# Side chain by side chain: a nanobody against RelE/StbE

The target, bacterial mRNA interferase RelE/StbE: MRQINYSRDALKTLVGLPANTATRIRAKIAQYAAAPKAQTNNVKALQGSKGYFRLRVGDWRVIFRDDGTVILIVKVAARGSAYD

The starting binder, a nanobody: ELQLVESGGGLVQAGGSLTVSCAASGSISNLFIMGWSRQAPGKERELVAEIFSDGSLRYADTVKGRFTISRDNAKNTLYLQMNSLKPEDTAMYYCAAFKYNRSTDVFTEYWGQGTQVTVSG

Predicted complex (target, then binder):
């Protein structure tokens, strides 16, 4: 299972969300970290930002970098942001 | 690296009480968030309770009034006191923490391996 790190901005956003929403997002991040290849339908590589990906969780998008060992959660953004 | 080890799980009758513990391998006084999550078979992991560095608490609606999160900084241990247990509380209970790394300006999320709580009807 890859190590999961959070930027200050990403963690601050998660803490500000309703508890059930934050927990669902964190669970989906952990699911990706445990089996990245099983998440192909919800994960997309971001154009123009090599090594950056977007994970879809309901109305939320998780922007992250994954180097094969460490996952850095960069931003958590609502649907309809620039990260759609 | 910070290690979290849960203990105290077991079998308990509905209406009973149980306390689970999470021993940390280092100081917990400077952790940003510590908390408990649970996962029942076939379900997604869900938040149970969190305690923040400023002492504020958050509980899932399903456990409010029945569960109490607390910590003992001298023992580097997080607790979850569970009262009025129901079969629906049956799950693997995981301890988690967010630790800030000043040199990299990121928070690392740590999880324990879990302790099983089974509530029989």
């Amino acid at each position: 299972m890859r190590q999961i790190n959070y930027s200050r901005d990403a963690l601050k956003t998660l803490v500000g969300l309703p508890a059930n929403t934050a927990t669902r997002i964190r669970a989906k991040i952990a699911q990706y970290a445990a089996a990245p290849k099983a998440q192909t339908n919800n994960v997309k590589a971001l154009q123009g930002s090599k090594g950056y990906f977007r994970l879809r969780v309901g109305d939320w998008r998780v922007i992250f970098r994954d180097d094969g060992t460490v996952i850095l959660i960069v931003k958590v953004a609502a649907r309809g942001s620039a990260y759609d | 690296e910070l290690q979290l080890v849960e203990s105290g799980g077991g079998l308990v009758q509905a209406g009973g009480s149980l306390t689970v513990s999470c021993a940390a391998s280092g100081s917990i006084s400077n952790l940003f968030i510590m908390g408990w999550s649970r996962q029942a078979p076939g379900k997604e992991r869900e938040l149970v309770a969190e305690i923040f560095s400023d002492g504020s608490l958050r509980y899932a609606d399903t456990v409010k009034g029945r569960f109490t999160i607390s910590r003992d900084n001298a023992k580097n241990t997080l607790y979850l006191q569970m009262n009025s247990l129901k079969p629906e509380d049956t799950a693997m209970y995981y301890c988690a923490a967010f630790k800030y790394n000043r040199s990299t300006d990121v928070f690392t999320e740590y999880w324990g391996q879990g302790t099983q709580v089974t509530v029989s009807g």

The site combines a target strand edge, Gln3 to Tyr6, with helices bearing hydrophobic Leu11 and Val15 and positively charged Arg8, Arg26 and Lys28. The binder's third binding loop, CDR3, pairs with the strand, backbone to backbone, while CDR1, CDR2 and the framework meet the helices. Residues are numbered sequentially, without an antibody scheme.

All structures and binding changes here are computed, reflecting how a model judges each interface rather than any measurement. Each round makes replacements in the incumbent, the best design so far.

## Round 1: F98V and E109V

In CDR3, binder Phe98 rests against target Tyr6, Leu11 and Arg26. Binder Glu109 pairs with the backbone of target Ile4, touches Tyr6 and forms a salt bridge with Arg26.

What follows these replacements is a large predicted impairment of binding, so the starting design stays. The variant cannot be reliably placed on the target. Two small valines probably leave a gap, besides removing a charge pair.

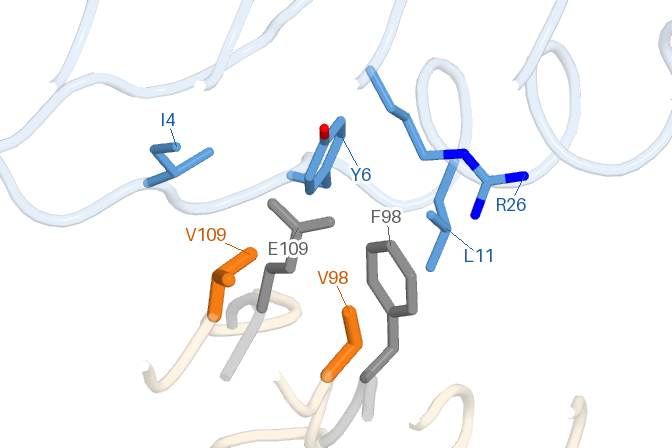
E109V and F98V, with old side chains in gray, new ones in orange, and target Ile4, Tyr6, Leu11 and Arg26 in blue. Each close-up shows one of several predicted models, with close polar atoms joined by dashes; some don't hold up in repeat predictions, and the text doesn't count them.

## Round 2: F52Y and F107Y

Binder Phe52, in CDR2, touches target Val15. In CDR3, Phe107 pairs with the backbone of target Tyr6 and lies against Arg8 and Leu11.

The double-tyrosine form is predicted to grip more tightly and becomes the incumbent. Both rings keep their partners, while binder Val106 loses touch with target Tyr6. These contacts do not explain the gain.

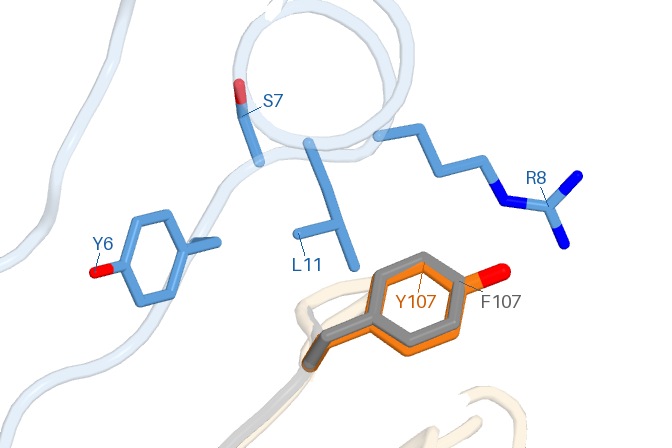
F107Y beside target Tyr6, Ser7, Arg8 and Leu11.

## Round 3: F32M, F98D and Y107L

All three binder rings meet target Leu11. Phe32, in CDR1, also touches target Val15, Phe98 reaches target Tyr6 and Arg26, and Tyr107 meets target Tyr6 and Arg8.

This variant is expected to bind far less avidly than the incumbent and is dropped. No dependable arrangement emerges. Stripping the aromatic cluster and putting a charge near a leucine are both plausible causes.

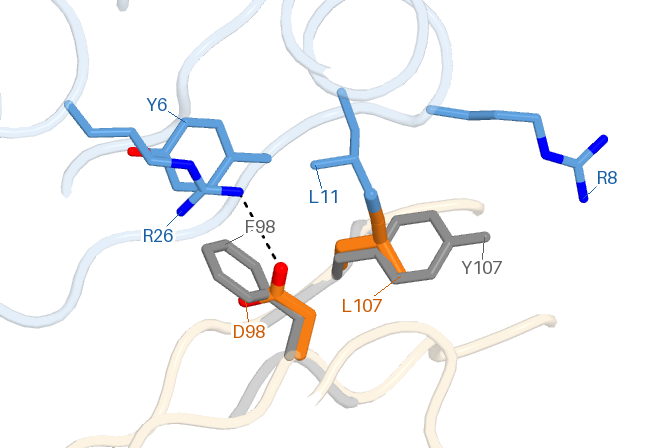
Y107L and F98D with target Tyr6, Arg8, Leu11 and Arg26.

## Round 4: F32Y

This replacement adds a hydroxyl to binder Phe32, which covers target Leu11 and Val15.

The result is enhanced predicted binding, and Tyr32 joins the incumbent. As the sole replacement, it earns the credit, although its contacts are unchanged. The hydroxyl may suit a partly exposed edge of the hydrophobic patch.

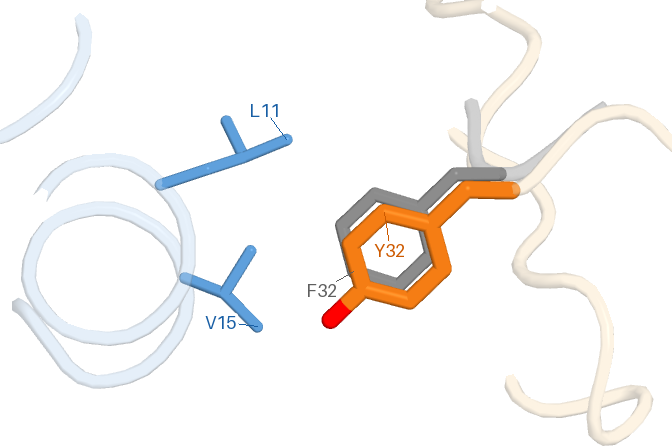
F32Y next to target Leu11 and Val15.

## Round 5: Y52F and Y100F

Two binder tyrosines give up their hydroxyls: Tyr52, against target Val15, and CDR3's Tyr100, against target Arg8.

This form grips about as tightly in the prediction, so the incumbent stays. Each phenylalanine keeps the same partner, suggesting that neither hydroxyl contributes much.

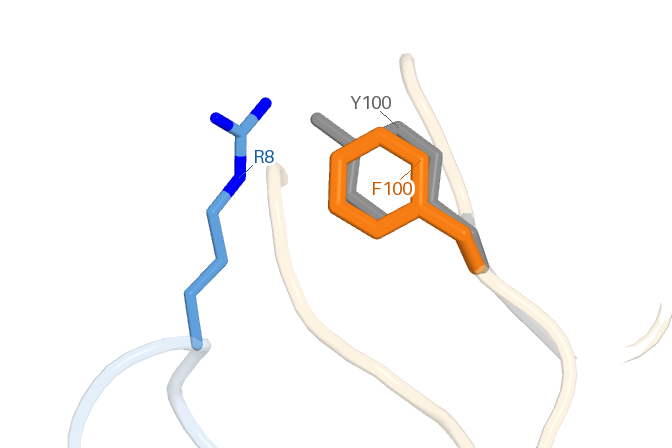
Y100F alongside target Arg8.

## Round 6: Y32T, R58Y and T108N

Binder Tyr32 covers target Leu11 and Val15. In CDR2, Arg58 hydrogen-bonds to the backbone of target Val15 and Leu17 and touches Ala19. In CDR3, Thr108 touches target Gln3 and hydrogen-bonds to Asn5.

The variant is predicted to bind far less avidly and is set aside. Its position on the target is uncertain. Threonine probably covers less than a ring, and tyrosine cannot reproduce arginine's several hydrogen-bond donors, but the effects cannot be separated.

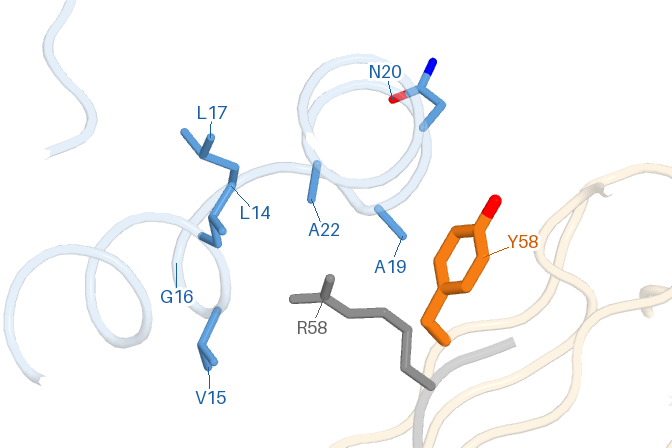
R58Y among target residues including Val15, Leu17 and Ala19.

## Round 7: E50D and E109L

Binder Glu50, in CDR2, and Glu109 both form salt bridges with target Arg26. The latter also touches target Tyr6 and pairs with the Ile4 backbone.

Together the replacements enhance computed binding, and both are carried forward. The shorter Asp50 keeps its bridge. Leu109 cannot form one, but retains the backbone bond and packs against target Ile4 as well as Tyr6. Hydrophobic cover on the strand may be worth more than a second acid at Arg26.

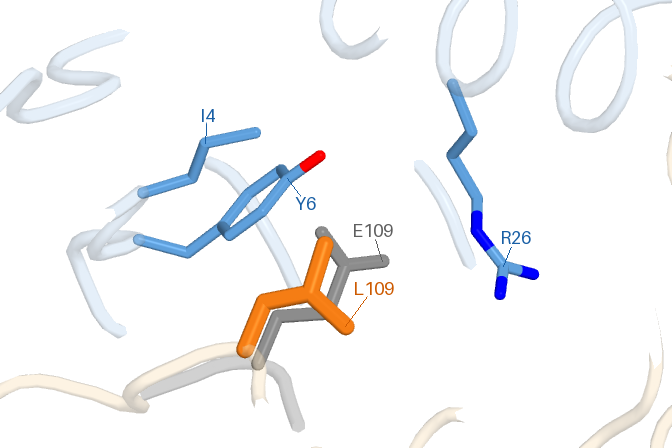
E109L with target Ile4, Tyr6 and Arg26.

## Round 8: R58V and Y107V

In this incumbent's model, binder Arg58 simply rests on target Ala19. Binder Tyr107 pairs with target Tyr6 and lies across Arg8 and Leu11.

The double-valine form is predicted to grip far less tightly and is discarded. Val58 touches target Ala19 and Thr23, while Val107 keeps the backbone bond and target Leu11 but misses Arg8. Other contacts rearrange: binder Ile33 and Leu47 gain partners, but binder Tyr32 leaves target Val15, and framework Glu44 loses target Lys28 and Gln31. The smaller side chains may let the whole nanobody shift.

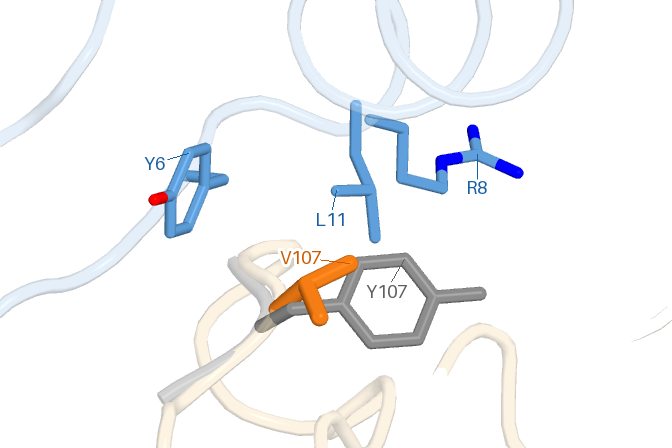
Y107V near target Tyr6, Arg8 and Leu11.

## Round 9: Y32N, I33V and D105S

In CDR1, Tyr32 and Ile33 both touch target Leu11, with the tyrosine also covering Val15. CDR3's Asp105 forms a salt bridge with target Arg8.

This binder is expected to bind far less avidly, leaving the incumbent in place. Asn32 and Ser105 make no lasting target contact, and Val33 only grazes target Val15 and Arg26. Lost packing and the missing charge pair could both contribute.

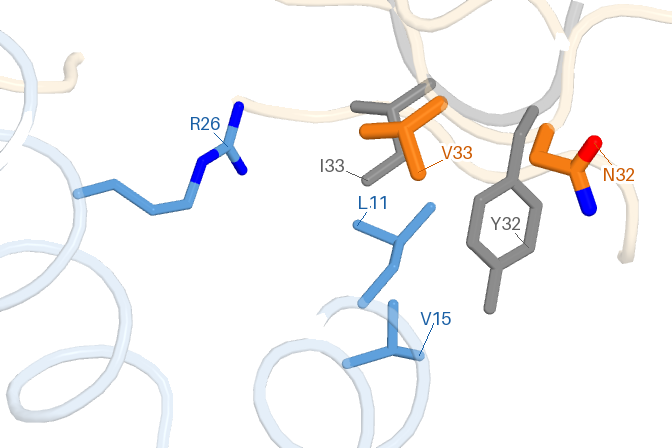
I33V and Y32N with target Leu11, Val15 and Arg26.

## Round 10: V106W and L109E

Along the strand, binder Val106 touches target Asn5, Tyr6 and Leu72, and binder Leu109 covers target Ile4 and Tyr6.

The predicted consequence is severely impaired binding, so neither replacement is kept. Trp106 additionally reaches target Ser7, Ile73 and Val74. Glu109 regains the bridge to target Arg26 but stops packing against Ile4. More contacts need not mean a better fit: the tryptophan may crowd the strand, or losing the leucine may dominate.

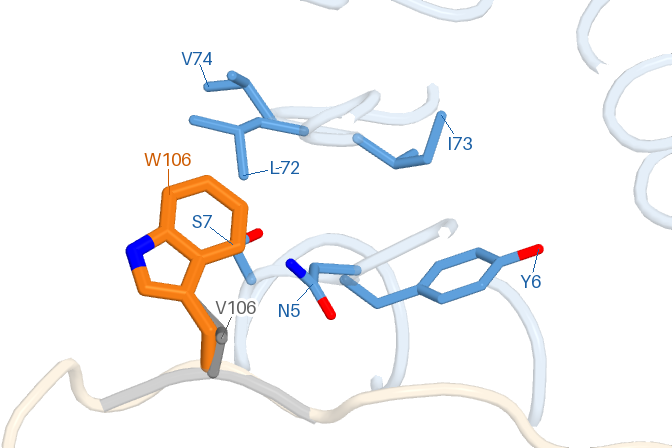
V106W among target Asn5, Tyr6, Ser7, Leu72, Ile73 and Val74.

## Round 11: Y52E, Y100F and Y107E

Binder Tyr52 sits on target Val15. Binder Tyr100 and Tyr107 both meet target Arg8, the latter also engaging target Tyr6 and Leu11.

This form has a much looser predicted grip and is rejected. The model cannot settle on how it docks. Glutamate might seem suited to a positively charged site, but these two would probably face hydrophobic Val15 and Leu11.

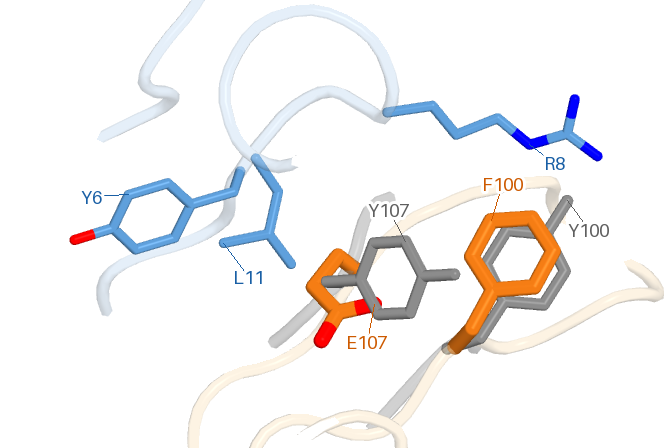
Y107E and Y100F laid onto the earlier design's pose, with target Tyr6, Arg8 and Leu11.

## Round 12: Y107V and L109F

Both binder positions pair with the target strand. Tyr107 also covers target Arg8 and Leu11, and Leu109 covers target Ile4 and Tyr6.

The variant is modelled to bind far less avidly, and the incumbent stands. The backbone bonds survive, but Val107 misses target Arg8 and Phe109 misses target Tyr6. As in round 8, binder Tyr32 leaves target Val15, hinting that a ring at 107 helps seat the binder, though Y107V is not isolated in either round.

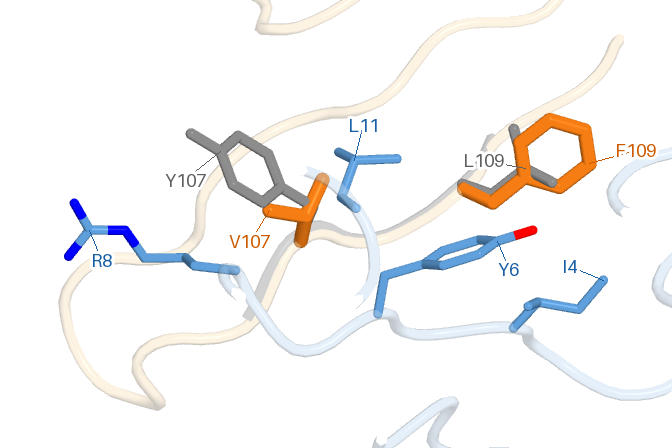
Y107V and L109F with target Ile4, Tyr6, Arg8 and Leu11.

## Round 13: Y52F, D54S and T104A

Binder Tyr52 touches target Val15, whereas Asp54 in CDR2 and Thr104 in CDR3 have no consistent target partner.

What follows is enhanced predicted binding, and all three replacements enter the incumbent. Phe52 still touches target Val15, Ser54 and Ala104 remain without steady partners, and binder Val106 loses target Leu72. The contacts leave this improvement unexplained.

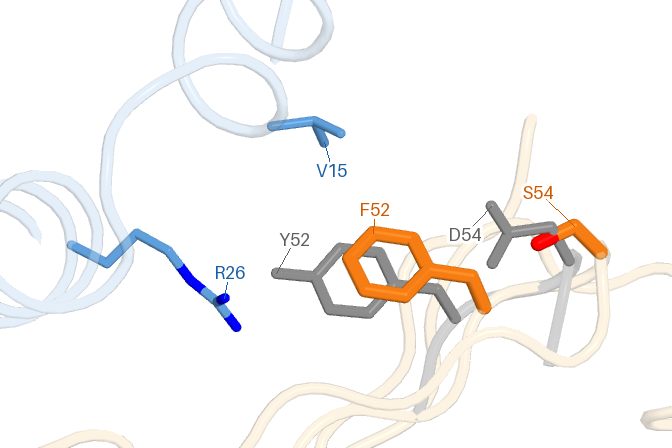
Y52F and D54S with target Val15 and Arg26.

## Round 14: D50N and F98L

Binder Asp50 forms a salt bridge with target Arg26, while binder Phe98 lies against that arginine and target Tyr6 and Leu11.

This form is computed to grip far less tightly and is not kept. Asn50 merely brushes Arg26, and Leu98 reaches only Tyr6 and Leu11. Releasing Arg26 from both partners is the likely cost, despite a new hydrogen bond from binder Tyr100 to target Arg8.

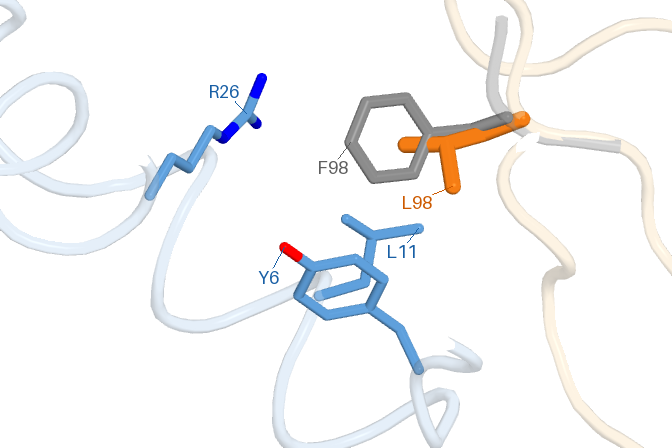
F98L beside target Tyr6, Leu11 and Arg26.

## Round 15: Y100F and S103V

In CDR3, Tyr100 leans on target Arg8, and Ser103 makes no persistent target contact.

The variant is expected to bind about as avidly as the incumbent, which stays. Phe100 keeps the Arg8 contact and Val103 finds no regular partner. Binder Leu47 and Trp111 pick up target Arg26 and Met1, respectively, without evident benefit. Again the hydroxyl at 100 appears dispensable.

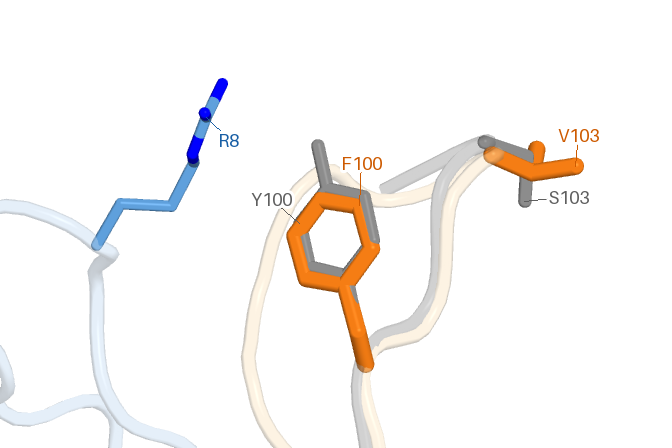
Y100F and S103V with target Arg8.

## Round 16: D50E, R58L and L109E

Binder Asp50 pairs with target Arg26, and binder Leu109 covers target Ile4 and Tyr6. Binder Arg58 touches target Ala19 and here hydrogen-bonds to the Val15 and Leu17 backbone.

These replacements greatly impair predicted binding and are discarded. Both glutamates bridge to Arg26, but Glu109 loses the strand packing and Leu58 retains only Ala19. An extra salt bridge apparently cannot repay the lost packing and hydrogen bonds.

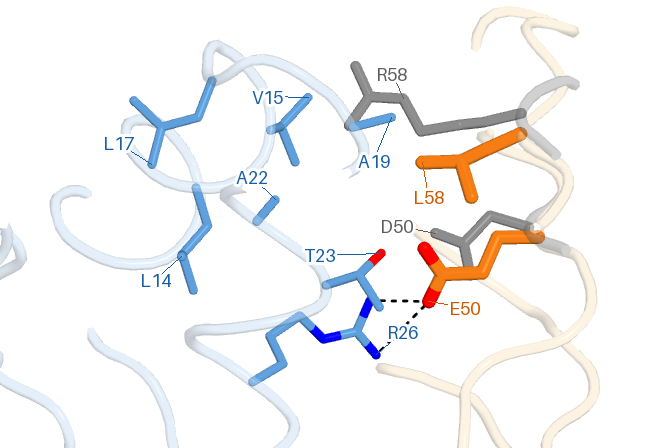
R58L and D50E among target residues including Val15, Leu17, Ala19 and Arg26.

## The final design and what this target wants

The best design comes from round 13 and is predicted to bind far better than the start. It carries F32Y, E50D, D54S, T104A, F107Y and E109L, with position 52 back at phenylalanine, and its interface is confidently modelled.

Its sequence: ELQLVESGGGLVQAGGSLTVSCAASGSISNLYIMGWSRQAPGKERELVADIFSSGSLRYADTVKGRFTISRDNAKNTLYLQMNSLKPEDTAMYYCAAFKYNRSADVYTLYWGQGTQVTVSG

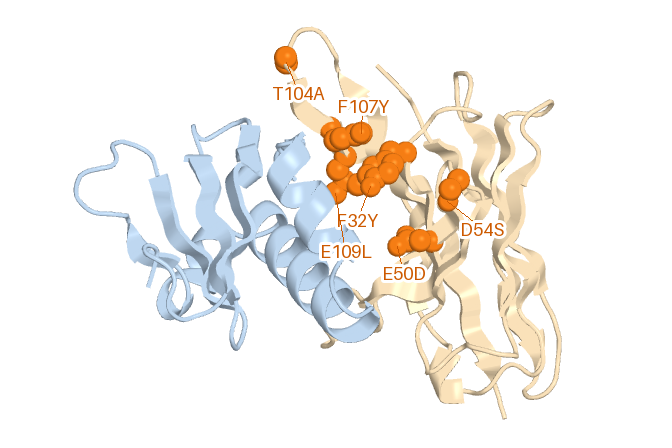
The final complex, with the target pale blue, the binder pale orange and side chains that differ from the start as orange spheres.

The predictions favor a binder that pairs with the target strand through positions 107 and 109 and covers target Leu11 and Val15 with rings: tyrosine at 32 and 107, phenylalanine at 98, and either at 52. They favor leucine at binder 109 over target Ile4 and Tyr6, an acid at 50 for target Arg26, and arginine at 58 to reach the target backbone. Beside target Arg8, they accept either ring at binder 100, accompanied by Asp105.

They disfavor designs that shrink or charge the aromatic cluster, release target Arg26, or restore glutamate at 109, even with a larger residue adding contacts at 106. Only F32Y is tested alone, so the other preferences are inferences from combined replacements.